The binder covers a helix on the surface of the divalent-cation tolerance protein CutA from Inhella, along with the loop that follows it and parts of nearby strands. It is a 79-residue minibinder that starts with two helices against the target helix and its N-terminal tail reaching toward the strands. All structures and outcomes here come from computational prediction, and none has been tested experimentally.

Target sequence: MPAEVLLALTTLDSAAAAHQLAHQLVETRLAACVHIESLESVYRWDGQVRLSPEWRLLIKTTSERWAALRAFIDTHHPYEVPALVAWPCSQTPPQFAEWVRQETHPAPGGL

Starting binder sequence: GPRRAGEGLSPEAQVASLIRKHRDIVDSFDKMPDGDVRMLHAAIVQKFEEAIAKFPELRGILERDLAELTRKTEARLAQ

The predicted pose of the binder on its target:
Amino acid sequence: MPAEVLLALTTLDSAAAAHQLAHQLVETRLAACVHIESLESVYRWDGQVRLSPEWRLLIKTTSERWAALRAFIDTHHPYEVPALVAWPCSQTPPQFAEWVRQETHPAPGGL
Amino acid sequence: GPRRAGEGLSPEAQVASLIRKHRDIVDSFDKMPDGDVRMLHAAIVQKFEEAIAKFPELRGILERDLAELTRKTEARLAQ
Repeated sequence: MPAEVLLALTTLDSAAAAHQLAHQLVETRLAACVHIESLESVYRWDGQVRLSPEWRLLIKTTSERWAALRAFIDTHHPYEVPALVAWPCSQTPPQFAEWVRQETHPAPGGL
Repeated sequence: GPRRAGEGLSPEAQVASLIRKHRDIVDSFDKMPDGDVRMLHAAIVQKFEEAIAKFPELRGILERDLAELTRKTEARLAQ
């Protein structure tokens, strides 16, 4: 089977950080495309339920790029424990899947 | 989503956390191609240089760990 298209989510606490990370992921071919969404999160932290604005990245990539993607996010994400989840796409039109695979191969001369 | 764990940590705890995270990243280099290894190692170097600037009193510990991560990276790239 060719590498599966993989969707991943992570969130950041500023639009500037989200935009920067999204650009880096595409420039390094760790993602073919990244959607950036503003949203609100409800979560428990230090014993208290909080409501905070966040920016979510929906990352379109492949299973072959996962190890590098996870490491890149661990290095560049401002959170100590970034929210990062991923799942494979069970149904992807062949032309779109091929585009994602092409755009996530390391560039020629990618060192 | 979760906030920075250890928010309010001492400089020593922040540096220990940074070191642990990047050792884990270097331990994963066997799972990725050489180009990604080189790109990530360059990012790790920059992150450690930023930490040295922020916590100059901890420079020795940071430089020692970065040298070890660099040695491991070079060994991986020589395979």

Each mutant is built on the best design so far and compared with it. Substitutions are always in the binder, and the residues they contact belong to the target.

The first mutant is Ile25Trp/Ala43Gln. Ile25, in the binder's first helix, rests on target Ala71, Asp74 and Thr75, while Ala43, in the second, only grazes Thr75 and His76. Predicted binding is much weaker, and the starting design stays. No reliable bound arrangement emerges. Both side chains grow, so crowding against the target helix is a plausible cause.

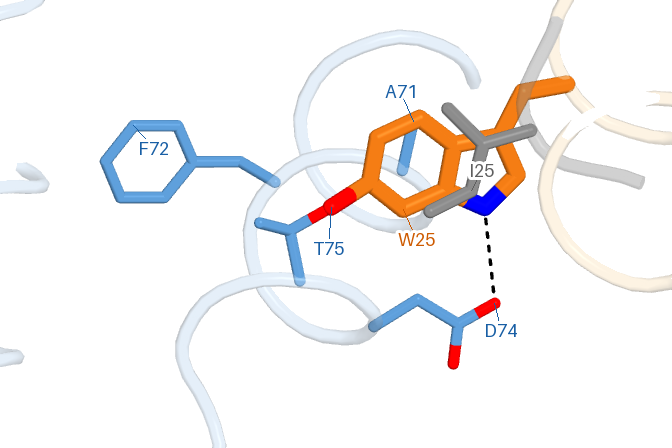
Ile25Trp near target Ala71, Phe72, Asp74 and Thr75, with the old side chain gray, the new one orange and target residues blue. These views use one predicted model apiece and draw its polar contacts as dashes; the text follows the consensus of the predictions, so the two can differ.

Ile25Pro/Leu40Ile changes the same Ile25 along with Leu40, which lies against target Ala71 and Phe72. This pair is predicted to improve binding and becomes the best design so far. Pro25 keeps Ala71 and Asp74, Ile40 keeps both of leucine's partners, and binder His22 and Ile44 now reach Thr75. Compact nonpolar side chains may let the helices sit closer, though neither substitution can be credited alone.

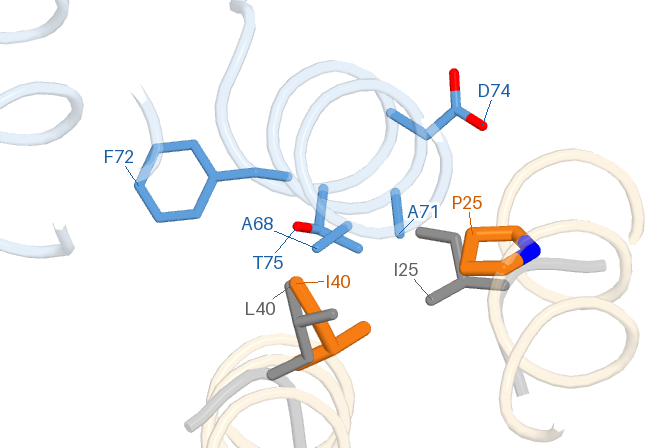
Leu40Ile and Ile25Pro beside target Ala71, Phe72, Asp74 and Thr75.

In Arg3Lys/Ser17Asp, the original tail residue Arg3 lies on target Trp45 and makes a backbone-to-backbone hydrogen bond with Glu80, which Ser17 also hydrogen-bonds. The mutant is expected to be a weaker binder and is dropped. Lys3 merely brushes Tyr79, Asp17 puts a negative charge beside Glu80, and binder Gly6 loses its backbone bond to that glutamate. Repulsion and a loosened tail probably both contribute.

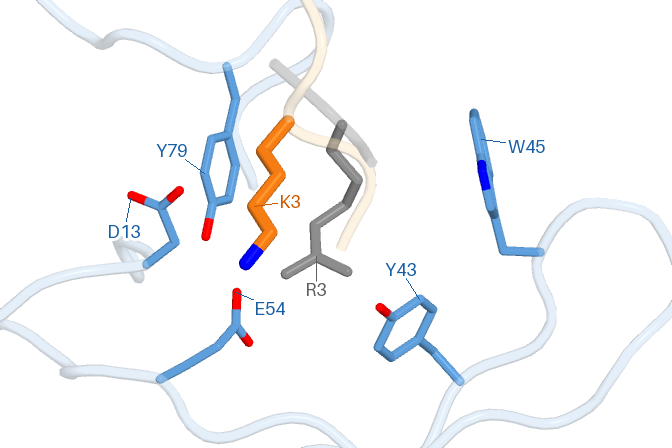
Arg3Lys with target Tyr43, Trp45, Glu54 and Tyr79.

Arg3Lys/Met32Val again replaces the arginine on target Trp45, this time with Met32, which covers Ala67 and Ala68 from the loop between the binder's helices. Predicted binding is weaker, so neither is kept. Val32 retains its partners and Lys3 the backbone bond to Glu80, but the Trp45 contact disappears. Binder Arg20 gains a salt bridge to Glu80, while Pro2, Gly6 and Lys31 lose contacts. Arginine's flat guanidinium group may suit an indole ring better than lysine's amine does.

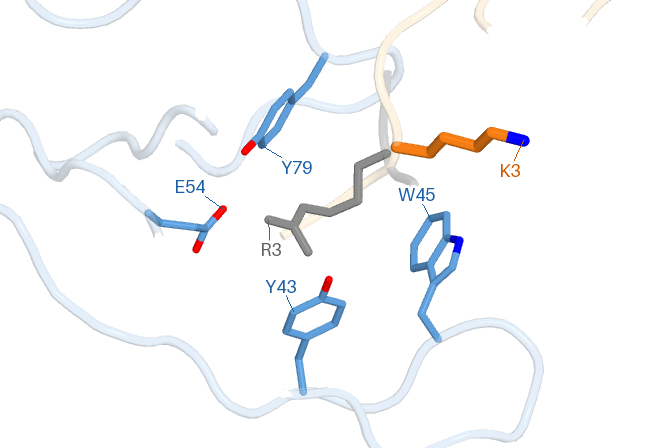
Arg3Lys among target Tyr43, Trp45, Glu54 and Tyr79.

Ala5Val/Pro33Val alters a tail residue whose backbone bonds to that of target Pro78, and a loop residue touching Pro106. Predicted binding is essentially unchanged, and the pair is not adopted. Val5 keeps the bond and adds packing on Pro78 and Tyr79, Val33 still meets Pro106, and binder Ile44 leaves Thr75. Both sites seem to tolerate a small branched side chain.

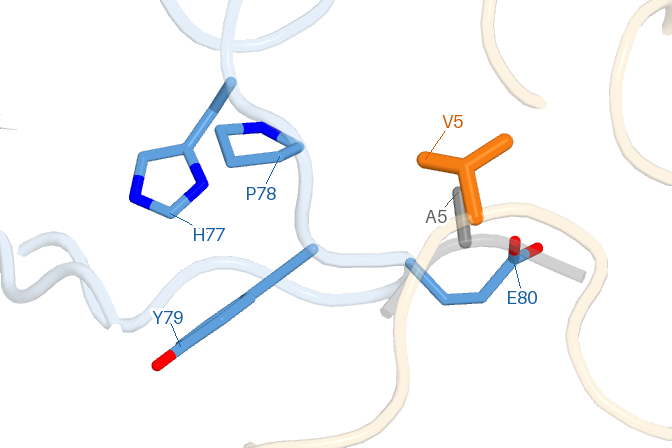
Ala5Val beside target His77, Pro78, Tyr79 and Glu80.

Lys21Phe/Lys47Gln replaces Lys21 in the first helix, which hydrogen-bonds to the backbone of target Tyr79, and Lys47 in the second, which scarcely reaches Thr75. The pair is predicted to impair binding severely and is discarded. The binder finds no dependable position. Phenylalanine cannot donate the hydrogen bond, and losing positive charge near an acidic surface may add to the cost.

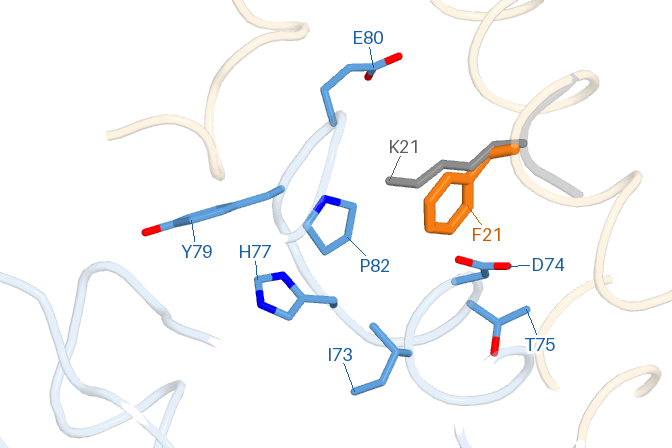
Lys21Phe overlaid on the earlier design's pose, near target Asp74, His77, Tyr79 and Glu80.

Next is Arg4Tyr/Pro25Gln. Arg4 forms a salt bridge with target Asp13, and Pro25 sits on Ala71 and Asp74. These substitutions are expected to hurt greatly and are not retained. Without a trustworthy model of the complex, the cause is uncertain, but tyrosine cannot supply the charge and glutamine brings a longer, polar group to a snug site.

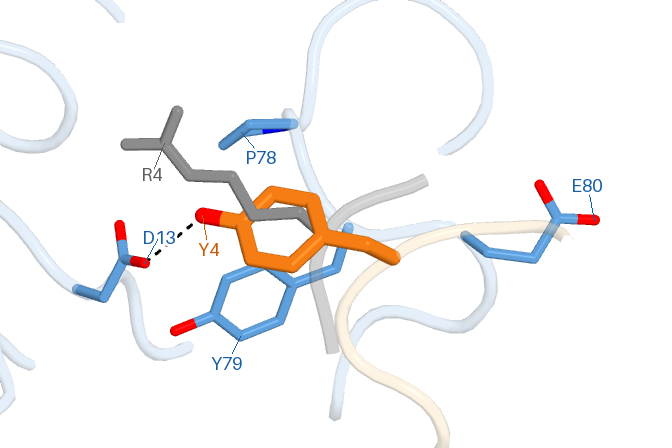
Arg4Tyr near target Asp13, Pro78, Tyr79 and Glu80.

Arg3His/Met39Ile changes the arginine on target Trp45 and a second-helix methionine that contacts Thr28 and Phe72. The mutant is expected to be a far weaker binder and is set aside. His3 keeps the backbone bond to Glu80 but loses Trp45, and binder Gly6 again lets go of Glu80. Ile39 meets Gly110 and Leu111 instead of methionine's partners, perhaps because it lacks the reach.

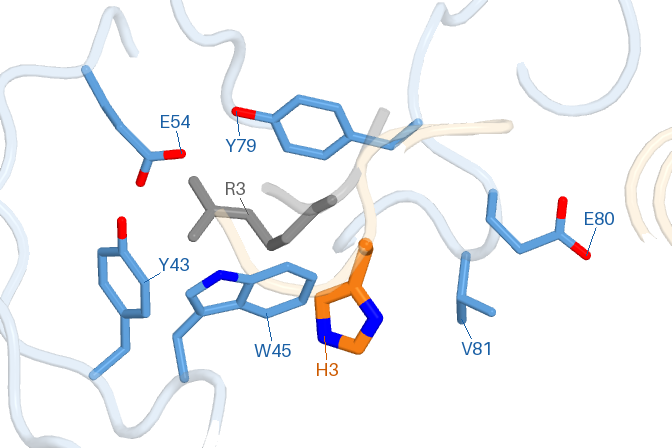
Arg3His with target Tyr43, Trp45, Tyr79 and Glu80.

Arg4Gly/Lys31Arg removes the side chain paired with target Asp13 and swaps a loop lysine lying on Ala67. Predicted binding is much weaker, and both are rejected. Gly4 makes no lasting contact, Arg31 hardly touches Ala67, and binder Ala5 and Gly6 lose their backbone bonds to Pro78 and Glu80. The salt bridge may help hold this stretch of tail in place.

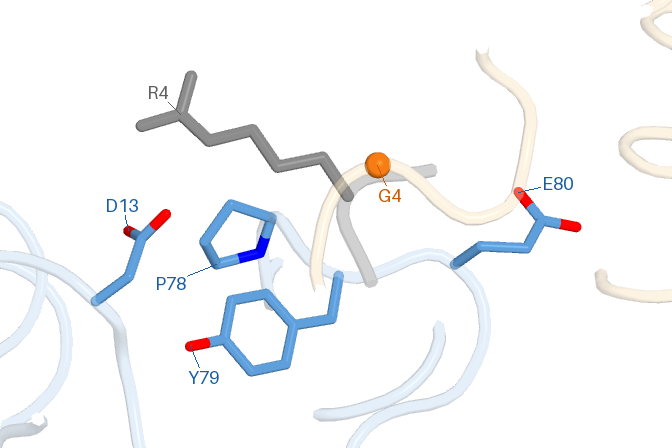
Arg4Gly near target Asp13, Pro78, Tyr79 and Glu80.

Lys21Arg/Pro33Tyr returns to the lysine bonded to the backbone of target Tyr79 and the proline on Pro106. Predicted binding is stronger, making this the best design so far. Arg21 hydrogen-bonds to the backbone of Asp74, His77 and Tyr79, while Tyr33 keeps Pro106 and both packs against and bonds to Glu64. Binder Ile44 slips off Thr75. Guanidinium is well suited to the free carbonyls at a helix end, though either substitution could supply the gain.

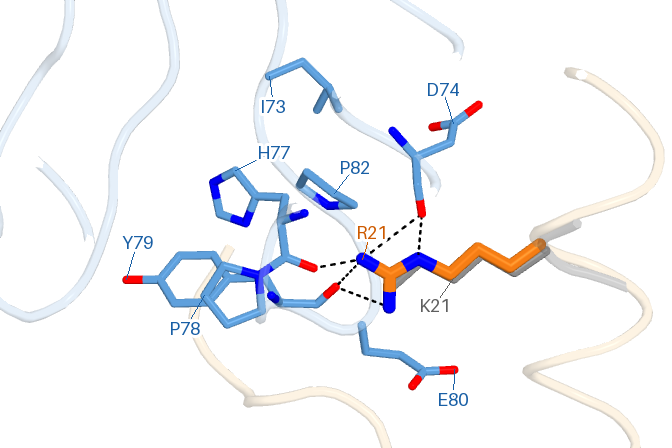
Lys21Arg beside target Asp74, His77, Tyr79 and Pro82.

Gly1Asn/Ala43Lys changes residues with only glancing contacts, Gly1 with target Glu54 and Tyr79, and Ala43 with Thr75 and His76. The pair is expected to help, and both are carried forward. Asn1 only skims Tyr79 and Val81, but Lys43 lies along Thr75 and His76, and binder Met32 extends to Ala71. Lysine seems the likelier contributor, with a flexible chain for packing and a charge that suits the acidic surroundings.

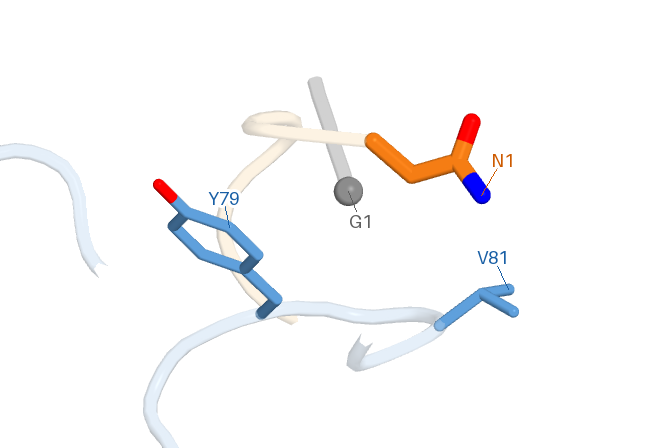
Gly1Asn near target Tyr79 and Val81.

Asn1Phe/Lys43Asn replaces both newcomers, one skimming target Tyr79 and Val81 and the other resting on Thr75 and His76. It is predicted to impair binding greatly and is not kept. Phe1 settles on Tyr43 and Trp45, and Asn43 touches His76 and bonds to the backbone of Thr75. These reasonable-looking contacts do not explain the result, although the lost charge may matter.

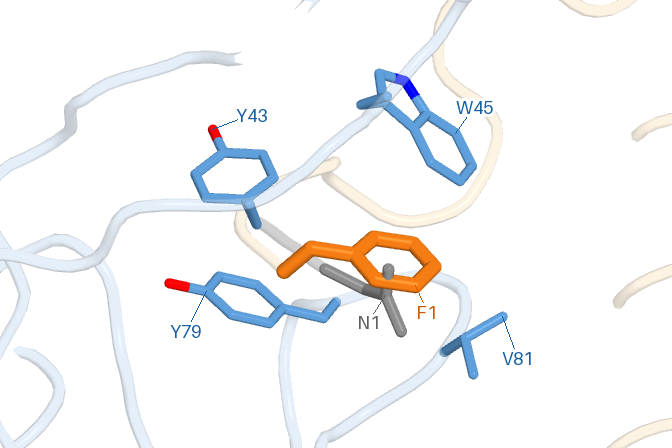
Asn1Phe with target Tyr43, Trp45, Tyr79 and Val81.

In Arg21His/His22Tyr, the outgoing arginine bonds to the target backbone around the helix end and touches Pro82, while His22 contacts Thr75. Predicted binding is weaker, so the best design so far stands. Tyr22 still meets Thr75, but His21 engages only Asp74. Histidine is probably too short to reach across to His77 and Tyr79.

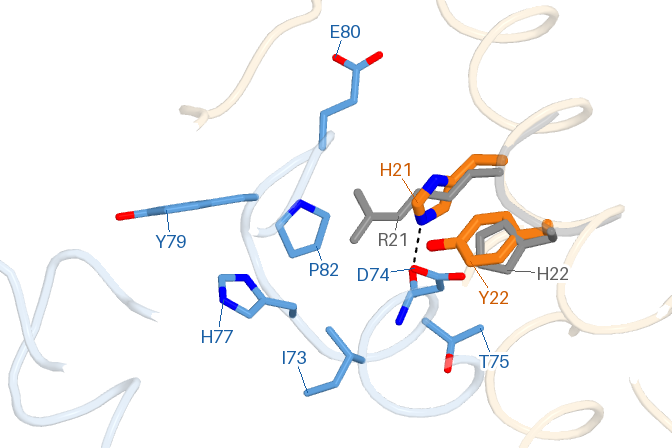
Arg21His and His22Tyr near target Asp74, Thr75, His77, Tyr79 and Pro82.

Pro2Asp/Lys43Glu puts acids in place of Pro2, which lies on target Tyr43 and Tyr79, and Lys43, on Thr75 and His76. This is expected to hurt, and the pair is dropped. Asp2 shifts to Trp45, adding a backbone hydrogen bond there and a salt bridge with Arg50. Glu43 keeps lysine's partners, so packing alone may not suffice at this position, though the rearranged tail could also be responsible.

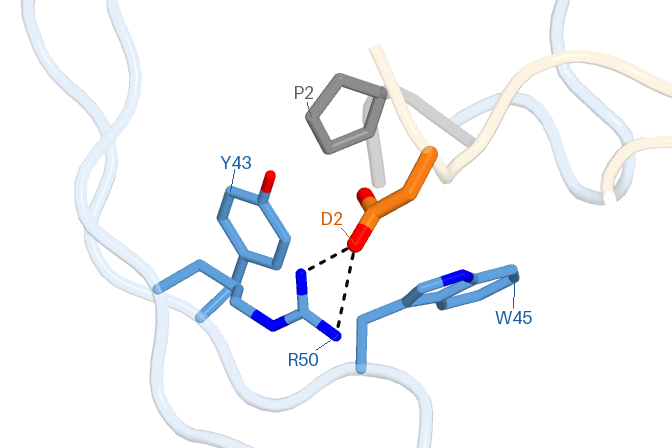
Pro2Asp with the old binder overlaid on the new pose, near target Tyr43, Trp45 and Arg50.

Met32Glu/Lys43Tyr exchanges the methionine spanning target Ala67, Ala68 and Ala71 and the lysine on Thr75 and His76. The mutant is expected to be a much weaker binder and is discarded. No convincing complex is predicted. A carboxylate is a poor match for an alanine patch, and tyrosine trades lysine's charge and flexibility for bulk.

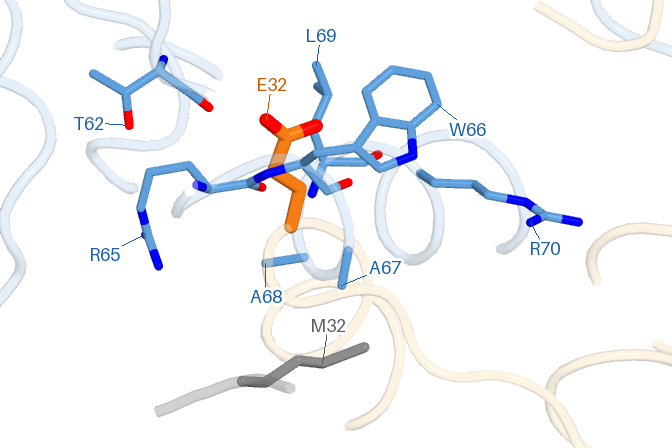
Met32Glu overlaid on the earlier design's pose, near target Arg65, Ala67, Ala68 and Arg70.

Arg21Gly/Lys47His removes the side chain bonded to the backbone of target Asp74, His77 and Tyr79, and changes the lysine grazing Thr75. Predicted binding is far weaker, and neither is adopted. His47 packs on Thr75 and bonds to its backbone, but Gly21 holds nothing steadily. Binder His22 loses Thr75 and Asp24 its salt bridge with Arg70, suggesting that Arg21 anchors the first helix.

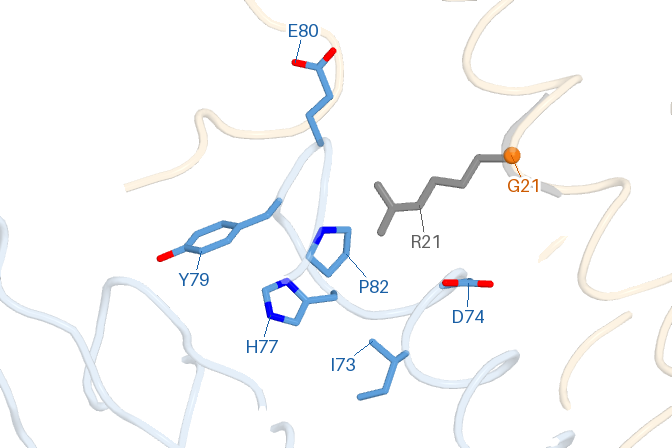
Arg21Gly beside target Asp74, His77, Tyr79 and Pro82.

Glu7Asp/Asp36Asn shortens a tail residue with no stable target contact and neutralizes Asp36, which pairs with target Arg65 and touches Ala68 from the second helix. These conservative changes are predicted to impair binding sharply and are left out. The binder's placement becomes uncertain. Loss of the salt bridge is the more obvious explanation, although Glu7Asp is not tested separately.

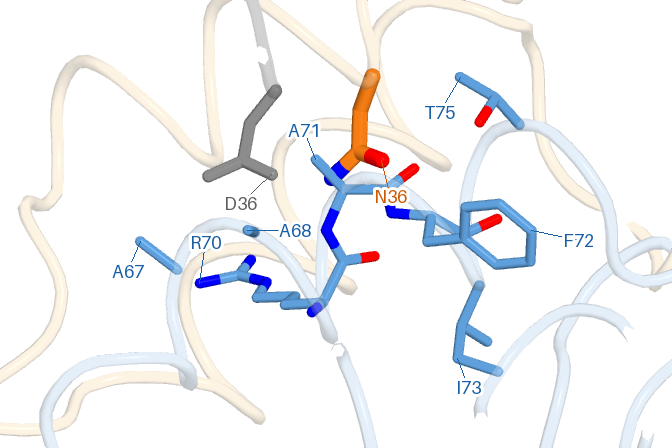
Asp36Asn overlaid on the earlier design's pose, with target Ala67, Ala68, Ala71 and Phe72.

Asn1Pro/Tyr33Glu alters the residue skimming target Tyr79 and Val81 and the tyrosine on Glu64 and Pro106. Predicted binding stays about the same, so the best design so far is retained. Pro1 packs on Trp45 and Val81, while Glu33 keeps Pro106 but brings a like charge close to Glu64. The effects may cancel, or the tyrosine's hydrogen bond may count for little.

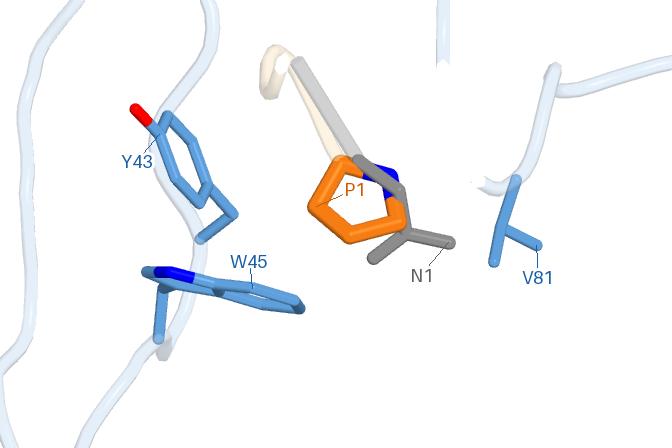
Asn1Pro near target Tyr43, Trp45 and Val81.

Pro2Tyr/Ile40Met enlarges the residues lying on target Tyr43 and Tyr79 and on Ala71 and Phe72, respectively. The pair is expected to hurt considerably and is rejected. Tyr2 keeps only Tyr43, and Met40 spreads onto Thr75, which binder Lys43 no longer touches. The longer methionine may displace its neighbor, or the tail may need proline's rigidity.

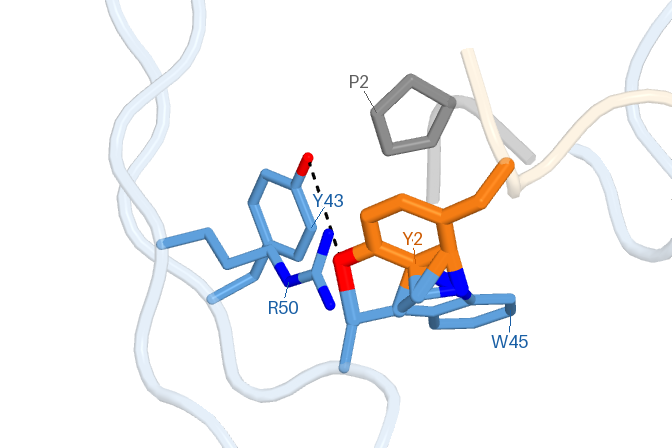
Pro2Tyr with the old binder overlaid on the new pose, near target Tyr43, Trp45 and Arg50.

The best design overall carries Gly1Asn/Lys21Arg/Ile25Pro/Pro33Tyr/Leu40Ile/Ala43Lys. Its predicted binding is much stronger than that of the starting design, and its interface is modelled with confidence.

Final binder sequence: NPRRAGEGLSPEAQVASLIRRHRDPVDSFDKMYDGDVRMIHAKIVQKFEEAIAKFPELRGILERDLAELTRKTEARLAQ

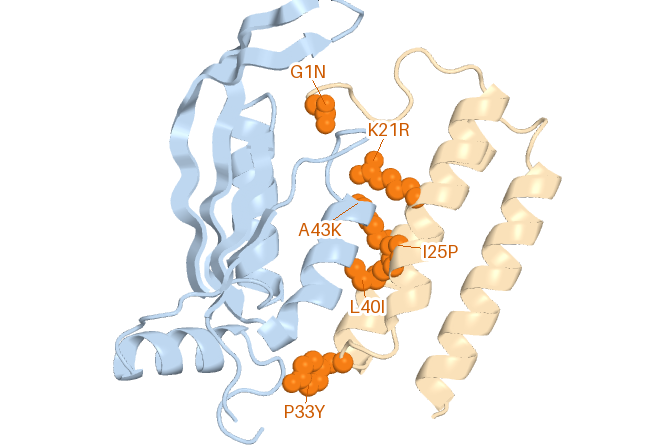
The whole final complex, with the target pale blue, the binder pale orange and side chains that differ from the start as orange spheres.

Because substitutions come in pairs, preferences at single positions remain inferences. Over the target helix, from Ala67 to Phe72, the predictions favor nonpolar side chains of moderate size: binder Pro25, Met32, Met39 and Ile40. Around them they favor complementary polar groups, with binder Arg21 bonding to the backbone at the helix end, Lys43 lying on target Thr75 and His76, and Asp24 and Asp36 pairing with target Arg70 and Arg65.

In the binder's tail, the predictions favor Pro2 against target Tyr43 and Tyr79, Arg3 on Trp45 and Arg4 paired with Asp13, supported by backbone bonds to Pro78 and Glu80. Binder positions 1, 5 and 33 appear more forgiving. The changes to avoid are bulky or polar groups on the alanine-rich face, an acid beside target Glu80, and replacements for binder Arg3, Arg4, Arg21, Asp36 or Lys43, even when the new residue looks similar or makes contacts of its own.